# Designing a minibinder against a MerR family regulator

A tyrosine stands out in a long loop of the target, flanked by glycines, a valine and acidic residues. The protein is a MerR HTH family regulator from Rhodoblastus acidophilus, possibly just one domain of it, and the binder is a helical miniprotein of 64 residues. Every structure and binding outcome here is a computed prediction, with no affinity measurement behind it.

Target sequence: MNAPLDIPKFSTADVANAAGIPVETLRTWVKRGDLALIHGTPDRFSPGVGRTRQFTLRRALNVVLTAELVRNNLSVKEASQAALNFTDIGEGVYDPSEDALTDESVPARDPGELFRDGETVLVVRFPKGGGRIEASVERLEDAVTTLFSRENKEFYSAFLVDLDAVHDRANSILNKYHV

Starting binder: MDLEEEIAKVKKNSKKGKLSKEDKEELRYALKSYLDANGIDYDEKMLEKILKYIIRKIEEYLER

A model of the two together, with the target as the first chain:
Amino acid sequence: MNAPLDIPKFSTADVANAAGIPVETLRTWVKRGDLALIHGTPDRFSPGVGRTRQFTLRRALNVVLTAELVRNNLSVKEASQAALNFTDIGEGVYDPSEDALTDESVPARDPGELFRDGETVLVVRFPKGGGRIEASVERLEDAVTTLFSRENKEFYSAFLVDLDAVHDRANSILNKYHV
Amino acid sequence: MDLEEEIAKVKKNSKKGKLSKEDKEELRYALKSYLDANGIDYDEKMLEKILKYIIRKIEEYLER
Repeated sequence: MNAPLDIPKFSTADVANAAGIPVETLRTWVKRGDLALIHGTPDRFSPGVGRTRQFTLRRALNVVLTAELVRNNLSVKEASQAALNFTDIGEGVYDPSEDALTDESVPARDPGELFRDGETVLVVRFPKGGGRIEASVERLEDAVTTLFSRENKEFYSAFLVDLDAVHDRANSILNKYHV
Repeated sequence: MDLEEEIAKVKKNSKKGKLSKEDKEELRYALKSYLDANGIDYDEKMLEKILKYIIRKIEEYLER
């Protein structure tokens, strides 16, 4: 867990600025436990102790994407869990005839990274009749091909986020706080 | 259950190379417990993807 994504580095203010939300909004999300995070990061201190919390880039990306989804009418909890599909869940070749936990080819995408080829999108699908949204990270061309196929009629609507743009914008803003 | 503590324990106690089946099952249990405690919805496919990444990163650490 020592990838560049997991080095604690950014203040709450840095992350809120990158996400385009007020700092107090981000503090509220943290305090309420609305942010879903899977990969633990080195956290020297409890959240809120002297306001010394430092976010990793992974957590910052989750917040940035969460904020974008909230601006598009998801609840904070829904948005953060959808964003996990980008920040904390990867994409790889899965062969159910083999032990997927031991010997796998190089994954197509590690958690928190873009696909090495093609455009990366978050697809948020709304089930017919309501219920829990479904989120996945896909290459744009694959998403477009399958989104409205005759075989996939469980959804009437979907919301797409350009993860290349989100990733690059967030990194651009956050990198100006580097030494 | 603290997932980061279980990861650290496995790193400390494991021999170099691949994790044992027992280590992997301990990590799976810790991951499930973490997701449940934090109200994170998952299915088996999601669980396997997360676990695969965790195991790979631990095994990479053990090989270095």

Each trial alters the incumbent, the best design so far. Changes always refer to binder residues.

## Trial 1: E4T/L31W/G39A

The predicted effect of E4T/L31W/G39A is strongly negative. Binder Glu4, in helix 1, had hydrogen-bonded to the backbone of target Gly40, and binder loop residue Gly39 to target Gln81; Leu31, in binder helix 2, had no steady contact. The variant cannot be placed reliably, so its contacts cannot explain the result. The starting design stays.

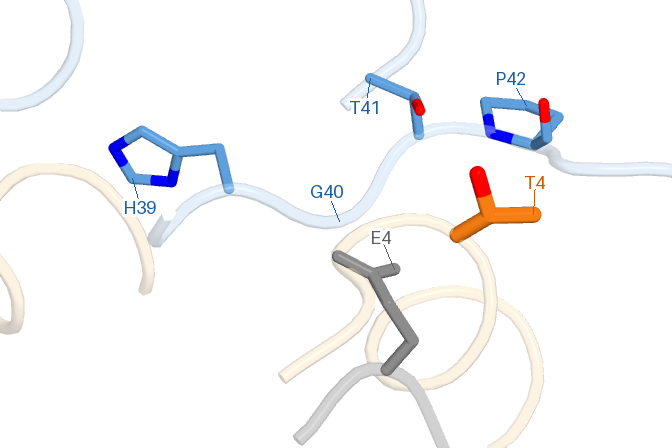
E4T overlaid on the earlier pose near target Gly40, with the old side chain gray, the new one orange and target residues blue. The close-ups each come from a single predicted structure, whose polar contacts are dashed; the description keeps to bonds found in a majority of the models.

## Trial 2: E48F

E48F, in helix 3, is predicted to improve binding and gives a new incumbent. The glutamate only grazed target Leu101, whereas the phenylalanine lies against target Tyr94, Asp95, Ala100 and Leu101. An aromatic ring probably suits this partly hydrophobic, acid-rimmed patch better than a carboxylate does, even though binder Lys49 loses its salt bridge to target Glu91.

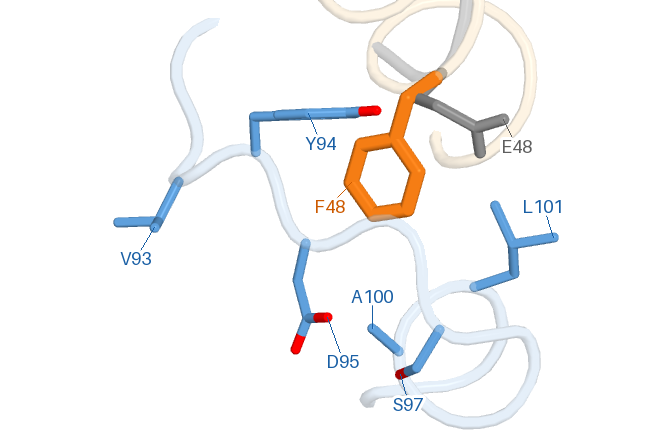
E48F among target Val93, Tyr94, Asp95, Ala100 and Leu101.

## Trial 3: E26F/D41Y

E26F/D41Y scores above the incumbent and replaces it. In the binder loop, Tyr41 gives up the aspartate's salt bridge to target Arg132 but still rests against it, and takes over the backbone hydrogen bond to target Gln81. Aromatic rings often pair well with arginine. Binder position 26, in helix 2, makes no steady contact either way, but its contribution cannot be separated out.

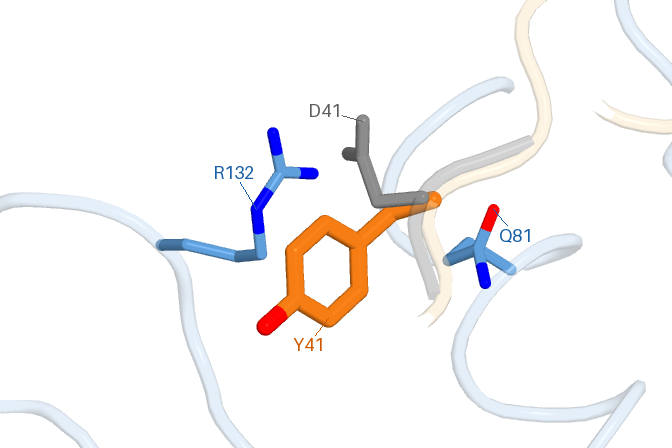
D41Y beside target Gln81 and Arg132.

## Trial 4: K57E

K57E, in helix 3, is predicted to impair binding severely and is discarded. The lysine only brushed target Asp110. The glutamate gains a hydrogen bond to target His39, but binder Tyr53 loses contact with Asp110, and binder Glu44 with target Tyr94. Negative charge near Asp110 may be what unsettles the helix.

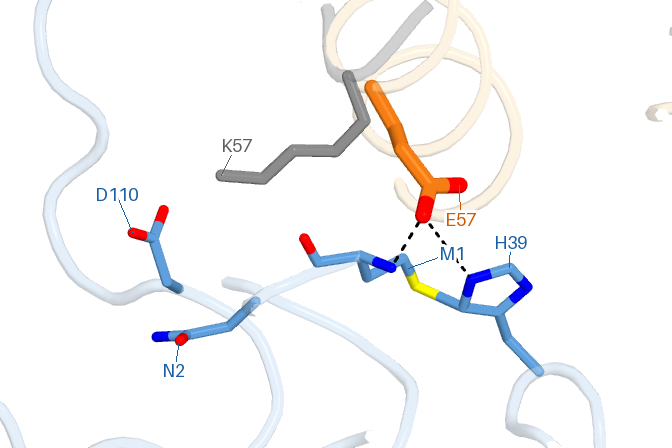
K57E near target His39 and Asp110.

## Trial 5: L51E

With L51E, also in helix 3, the design scores below the incumbent, which stays. The leucine rested on target Leu101, while the glutamate finds no steady partner, and binder Lys18 and Lys24 lose their target contacts too. A charged group is presumably a poor substitute in a leucine-to-leucine pairing.

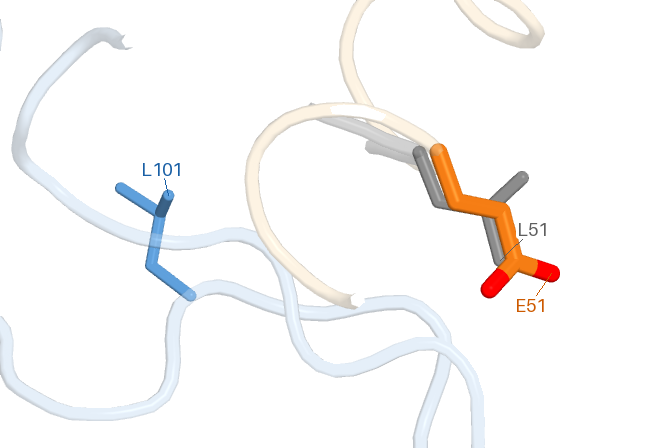
L51E next to target Leu101.

## Trial 6: I54A

I54A is predicted to destabilize the complex and is dropped. This helix 3 isoleucine leaned on target His39, which alanine no longer reaches. No other contact shifts, suggesting that hydrophobic bulk against the histidine matters.

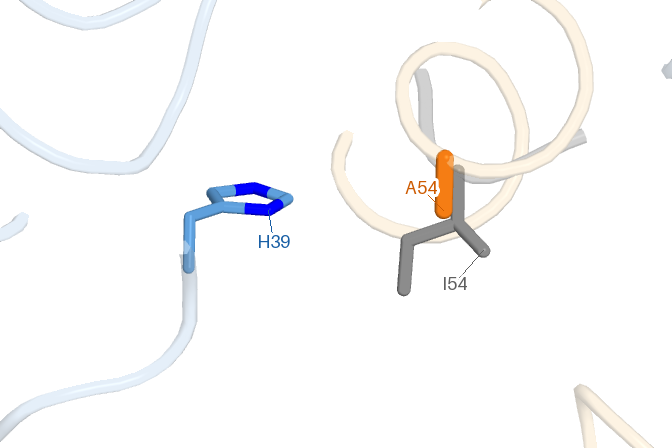
I54A facing target His39.

## Trial 7: E4N/E44D/K45E

E4N/E44D/K45E scores level with the incumbent and is not kept. Binder Asn4 preserves the hydrogen bond to target Gly40. At the start of binder helix 3, Asp44 and Glu45 both stay against target Tyr94, so that contact seems to tolerate a shorter side chain and a reversed charge.

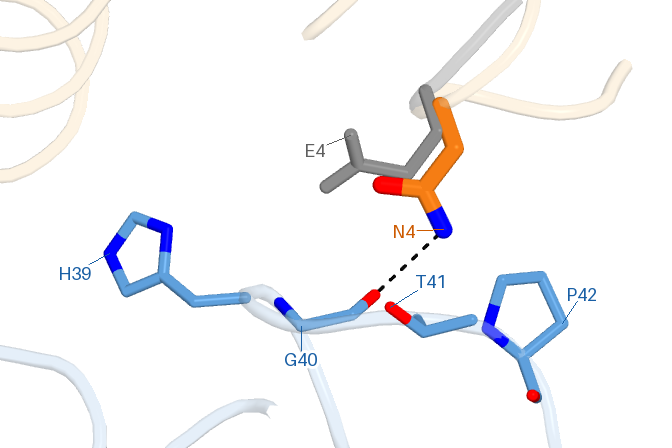
E4N beside target His39, Gly40, Thr41 and Pro42.

## Trial 8: K32I/D43N/E44D

For K32I/D43N/E44D, the predicted effect is neutral, and the incumbent holds. Binder positions 32, in helix 2, and 43, in the loop, have no steady contact before or after. Binder Asp44 now only skims target Tyr94, apparently at little cost.

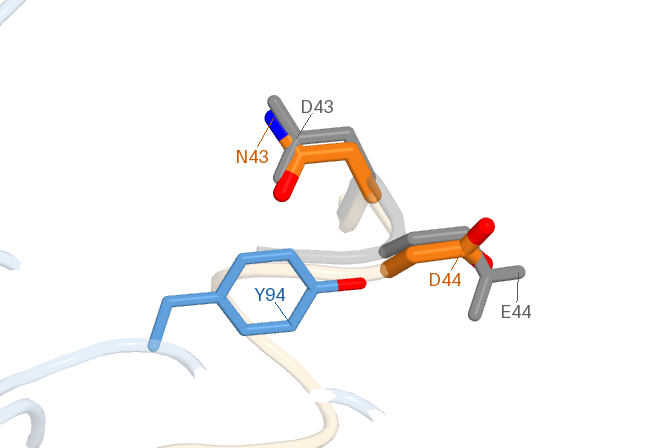
E44D and D43N near target Tyr94.

## Trial 9: L35Y/R56F/E59D

L35Y/R56F/E59D scores far below the incumbent and is set aside. Binder Leu35, in helix 2, had sat against target Ile38. In binder helix 3, Arg56 had formed a salt bridge with target Asp110, and Glu59 had no steady partner. Crowding at Ile38 or loss of the charge pair could be responsible, but no dependable pose emerges to tell.

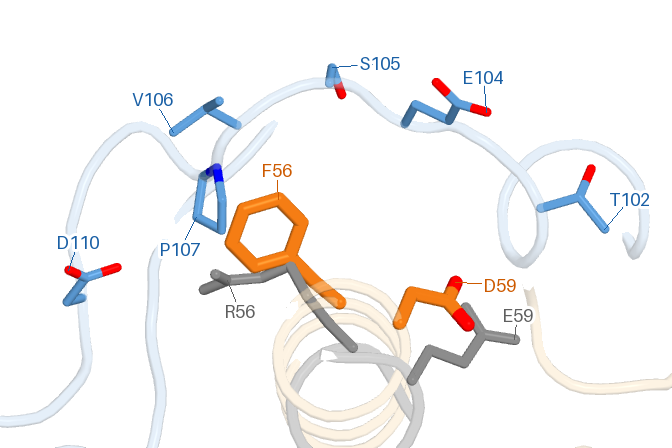
R56F and E59D near target Thr102, Pro107 and Asp110.

## Trial 10: K24R/Y41R/K49G

K24R/Y41R/K49G is predicted to destabilize the complex greatly and goes no further. Binder Arg24, in helix 2, keeps the contact with target Thr102, but binder Arg41 brings positive charge close to target Arg132. Binder Gly49 gives up the lysine's contacts with target Ile89 and Gly92, and may loosen helix 3. Repulsion and lost packing are both plausible causes.

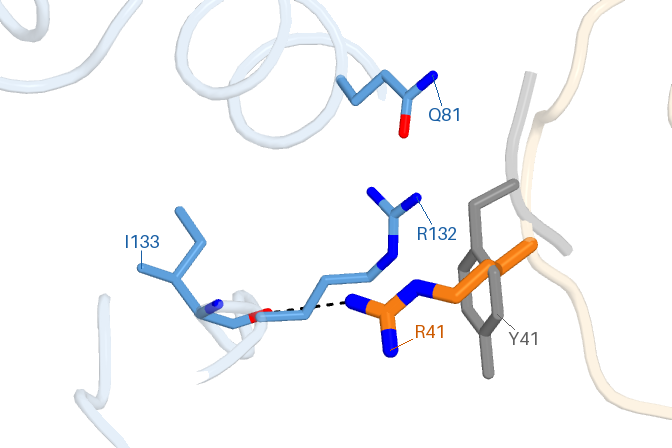
Y41R with target Gln81, Arg132 and Ile133.

## Trial 11: Y34R/K45E/I50V

The predicted effect of Y34R/K45E/I50V is positive, and all three changes are carried forward. In binder helix 2, Tyr34 hydrogen-bonded to the backbone of target Leu37, while Arg34 bonds to that of Ile38. Arginine's long reach and multiple donors may suit this loop. Binder Glu45 stays on target Tyr94, and Val50, in binder helix 3, keeps target Ile38 but loses Ile89. No change is isolated.

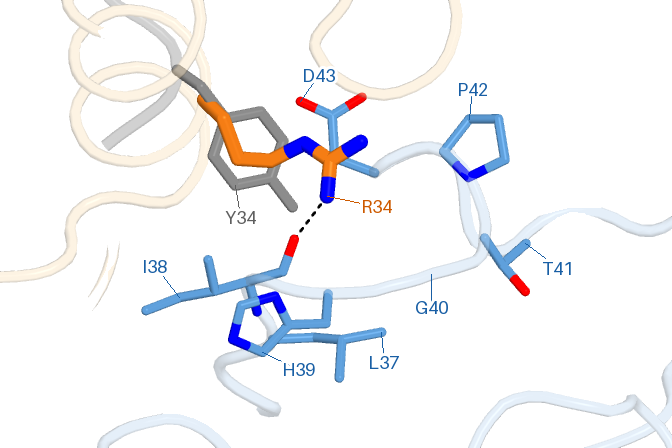
Y34R along the target loop from Leu37 to Asp43.

## Trial 12: K18H/A37V/N38D

K18H/A37V/N38D is predicted to impair binding sharply and is rejected. Binder loop residue Lys18 had paired with target Glu104. In binder helix 2, Ala37 had no steady contact and Asn38 hydrogen-bonded to target Asp43. The changes weaken a positive charge and could set two aspartates together, though without a trustworthy pose this is conjecture.

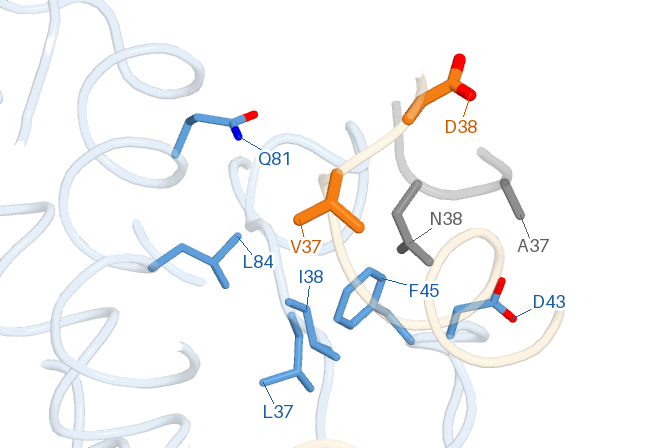
N38D and A37V overlaid on the earlier pose near target Leu37, Ile38 and Asp43.

## Trial 13: E4D/E44D

E4D/E44D leaves predicted binding about where it was, so the incumbent remains. The shorter binder Asp4 loses the hydrogen bond to target Gly40 and only grazes that loop, while binder Asp44 stays on target Tyr94. The lost bond appears dispensable.

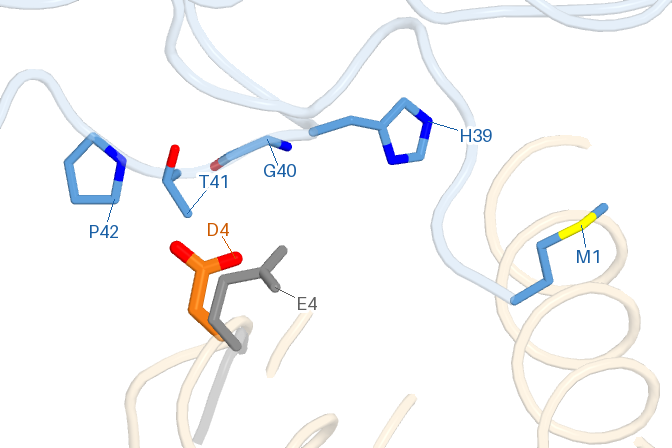
E4D near target Gly40, Thr41 and Pro42.

## Trial 14: L35R/Y41I/E45L

With L35R/Y41I/E45L, the predicted effect is heavily negative, and nothing is retained. The replaced residues had touched target Ile38, Arg132 and Tyr94, respectively. A charge against Ile38 or loss of the ring beside Arg132 might hurt, but the variant's placement is too uncertain to assign blame.

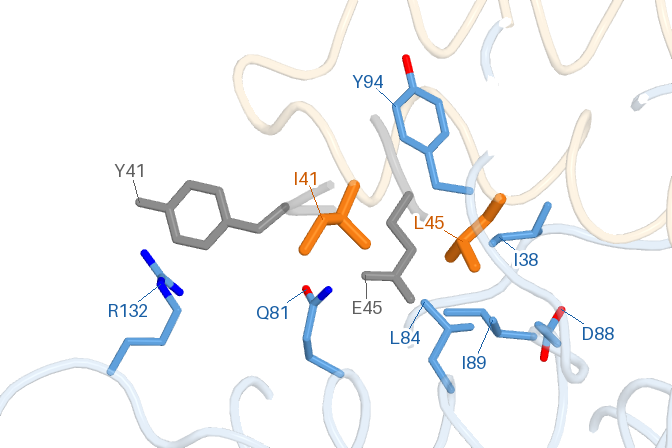
Y41I and E45L overlaid on the earlier pose near target Gln81, Tyr94 and Arg132.

## Trial 15: E4V/L35F/R56K

E4V/L35F/R56K scores well below the incumbent, a large drop, and is abandoned. Binder Val4 trades target Gly40 for Met1, binder Phe35 still meets target Ile38, and binder Lys56 loses the arginine's salt bridge to target Asp110. Replacing binder Leu35 has now accompanied a steep fall three times, though always alongside other changes.

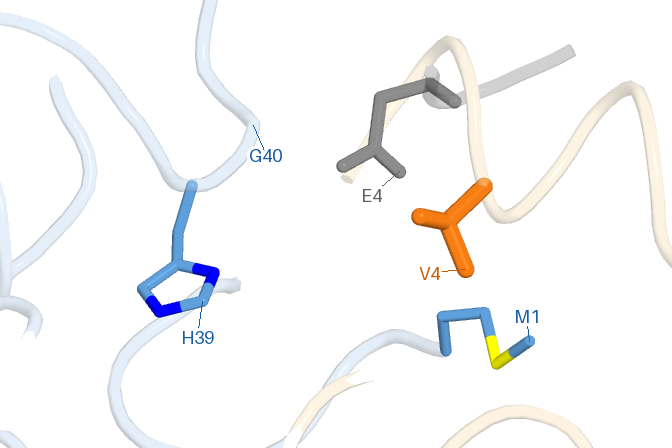
E4V near target Met1, His39 and Gly40.

## Trial 16: E44D

E44D alone has no appreciable predicted effect and is not adopted. Aspartate touches target Tyr94 as glutamate did, consistent with side-chain length mattering little here.

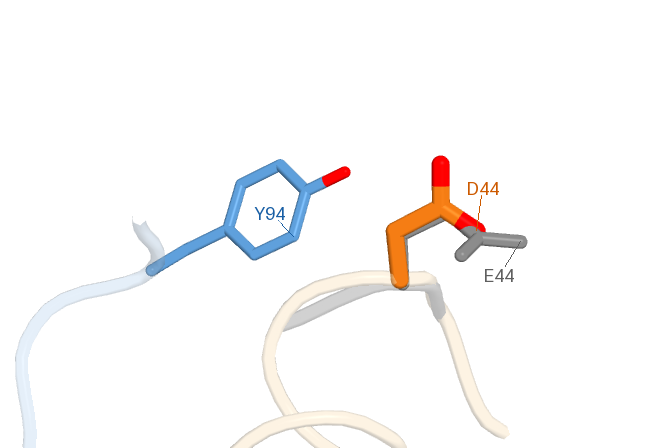
E44D beside target Tyr94.

## Trial 17: N38Q/E44D/E59M

N38Q/E44D/E59M is predicted to stabilize the complex and becomes the incumbent. Binder Gln38 hydrogen-bonds to the backbone of target Leu37, where the asparagine bonded to target Asp43. Binder Met59 settles against target Thr102, which the glutamate hardly reached, and binder Asp44 stays on target Tyr94. Since E44D alone was neutral, the gain probably comes from the glutamine's reach, the methionine's packing, or both.

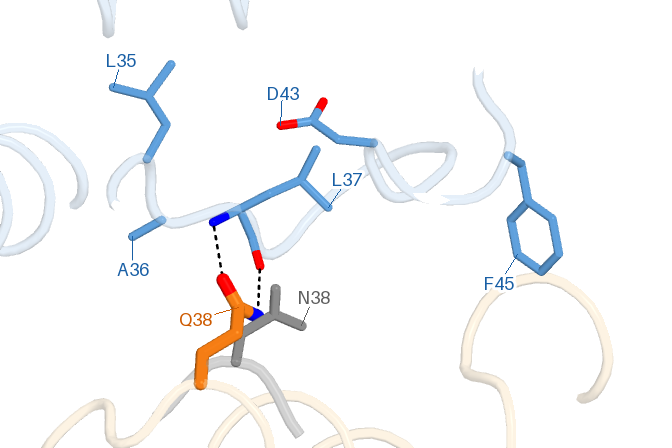
N38Q near target Ala36, Leu37 and Asp43.

## What this target wants from a binder

The best design overall carries E26F/Y34R/N38Q/D41Y/E44D/K45E/E48F/I50V/E59M. It scores far above the start, with a confidently predicted interface.

Final binder: MDLEEEIAKVKKNSKKGKLSKEDKEFLRYALKSRLDAQGIYYDDEMLFKVLKYIIRKIMEYLER

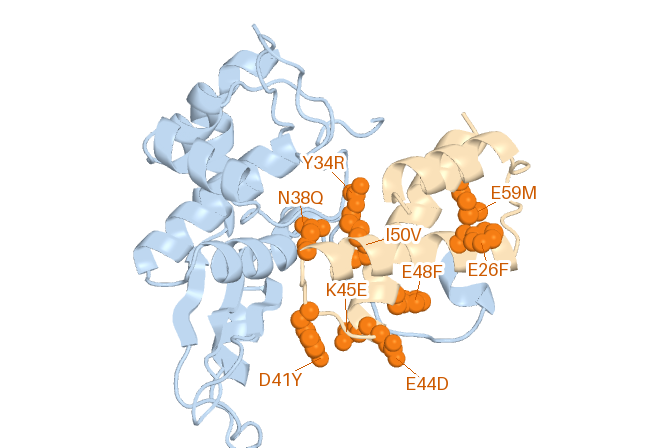
The final complex, with the target pale blue, the binder pale orange and side chains that differ from the start as orange spheres.

The predictions favor hydrophobic side chains along binder helix 3. Single changes support an aromatic ring at position 48 against target Tyr94 and Leu101, leucine at 51 against Leu101, and isoleucine at 54 against target His39.

Combined changes, which are weaker evidence, favor binder Leu35 against target Ile38, Tyr41 against target Arg132, and Met59 against target Thr102. They also favor long hydrogen-bond donors at binder positions 34 and 38 for the backbone around target Leu37, and keeping binder Arg56 paired with target Asp110. Binder positions 4, 44 and 45 accept several polar residues.

The models argue against glutamate at binder position 51 or 57 and alanine at 54, and, less certainly, against arginine at 41, glycine at 49 or any of the tested replacements for Leu35.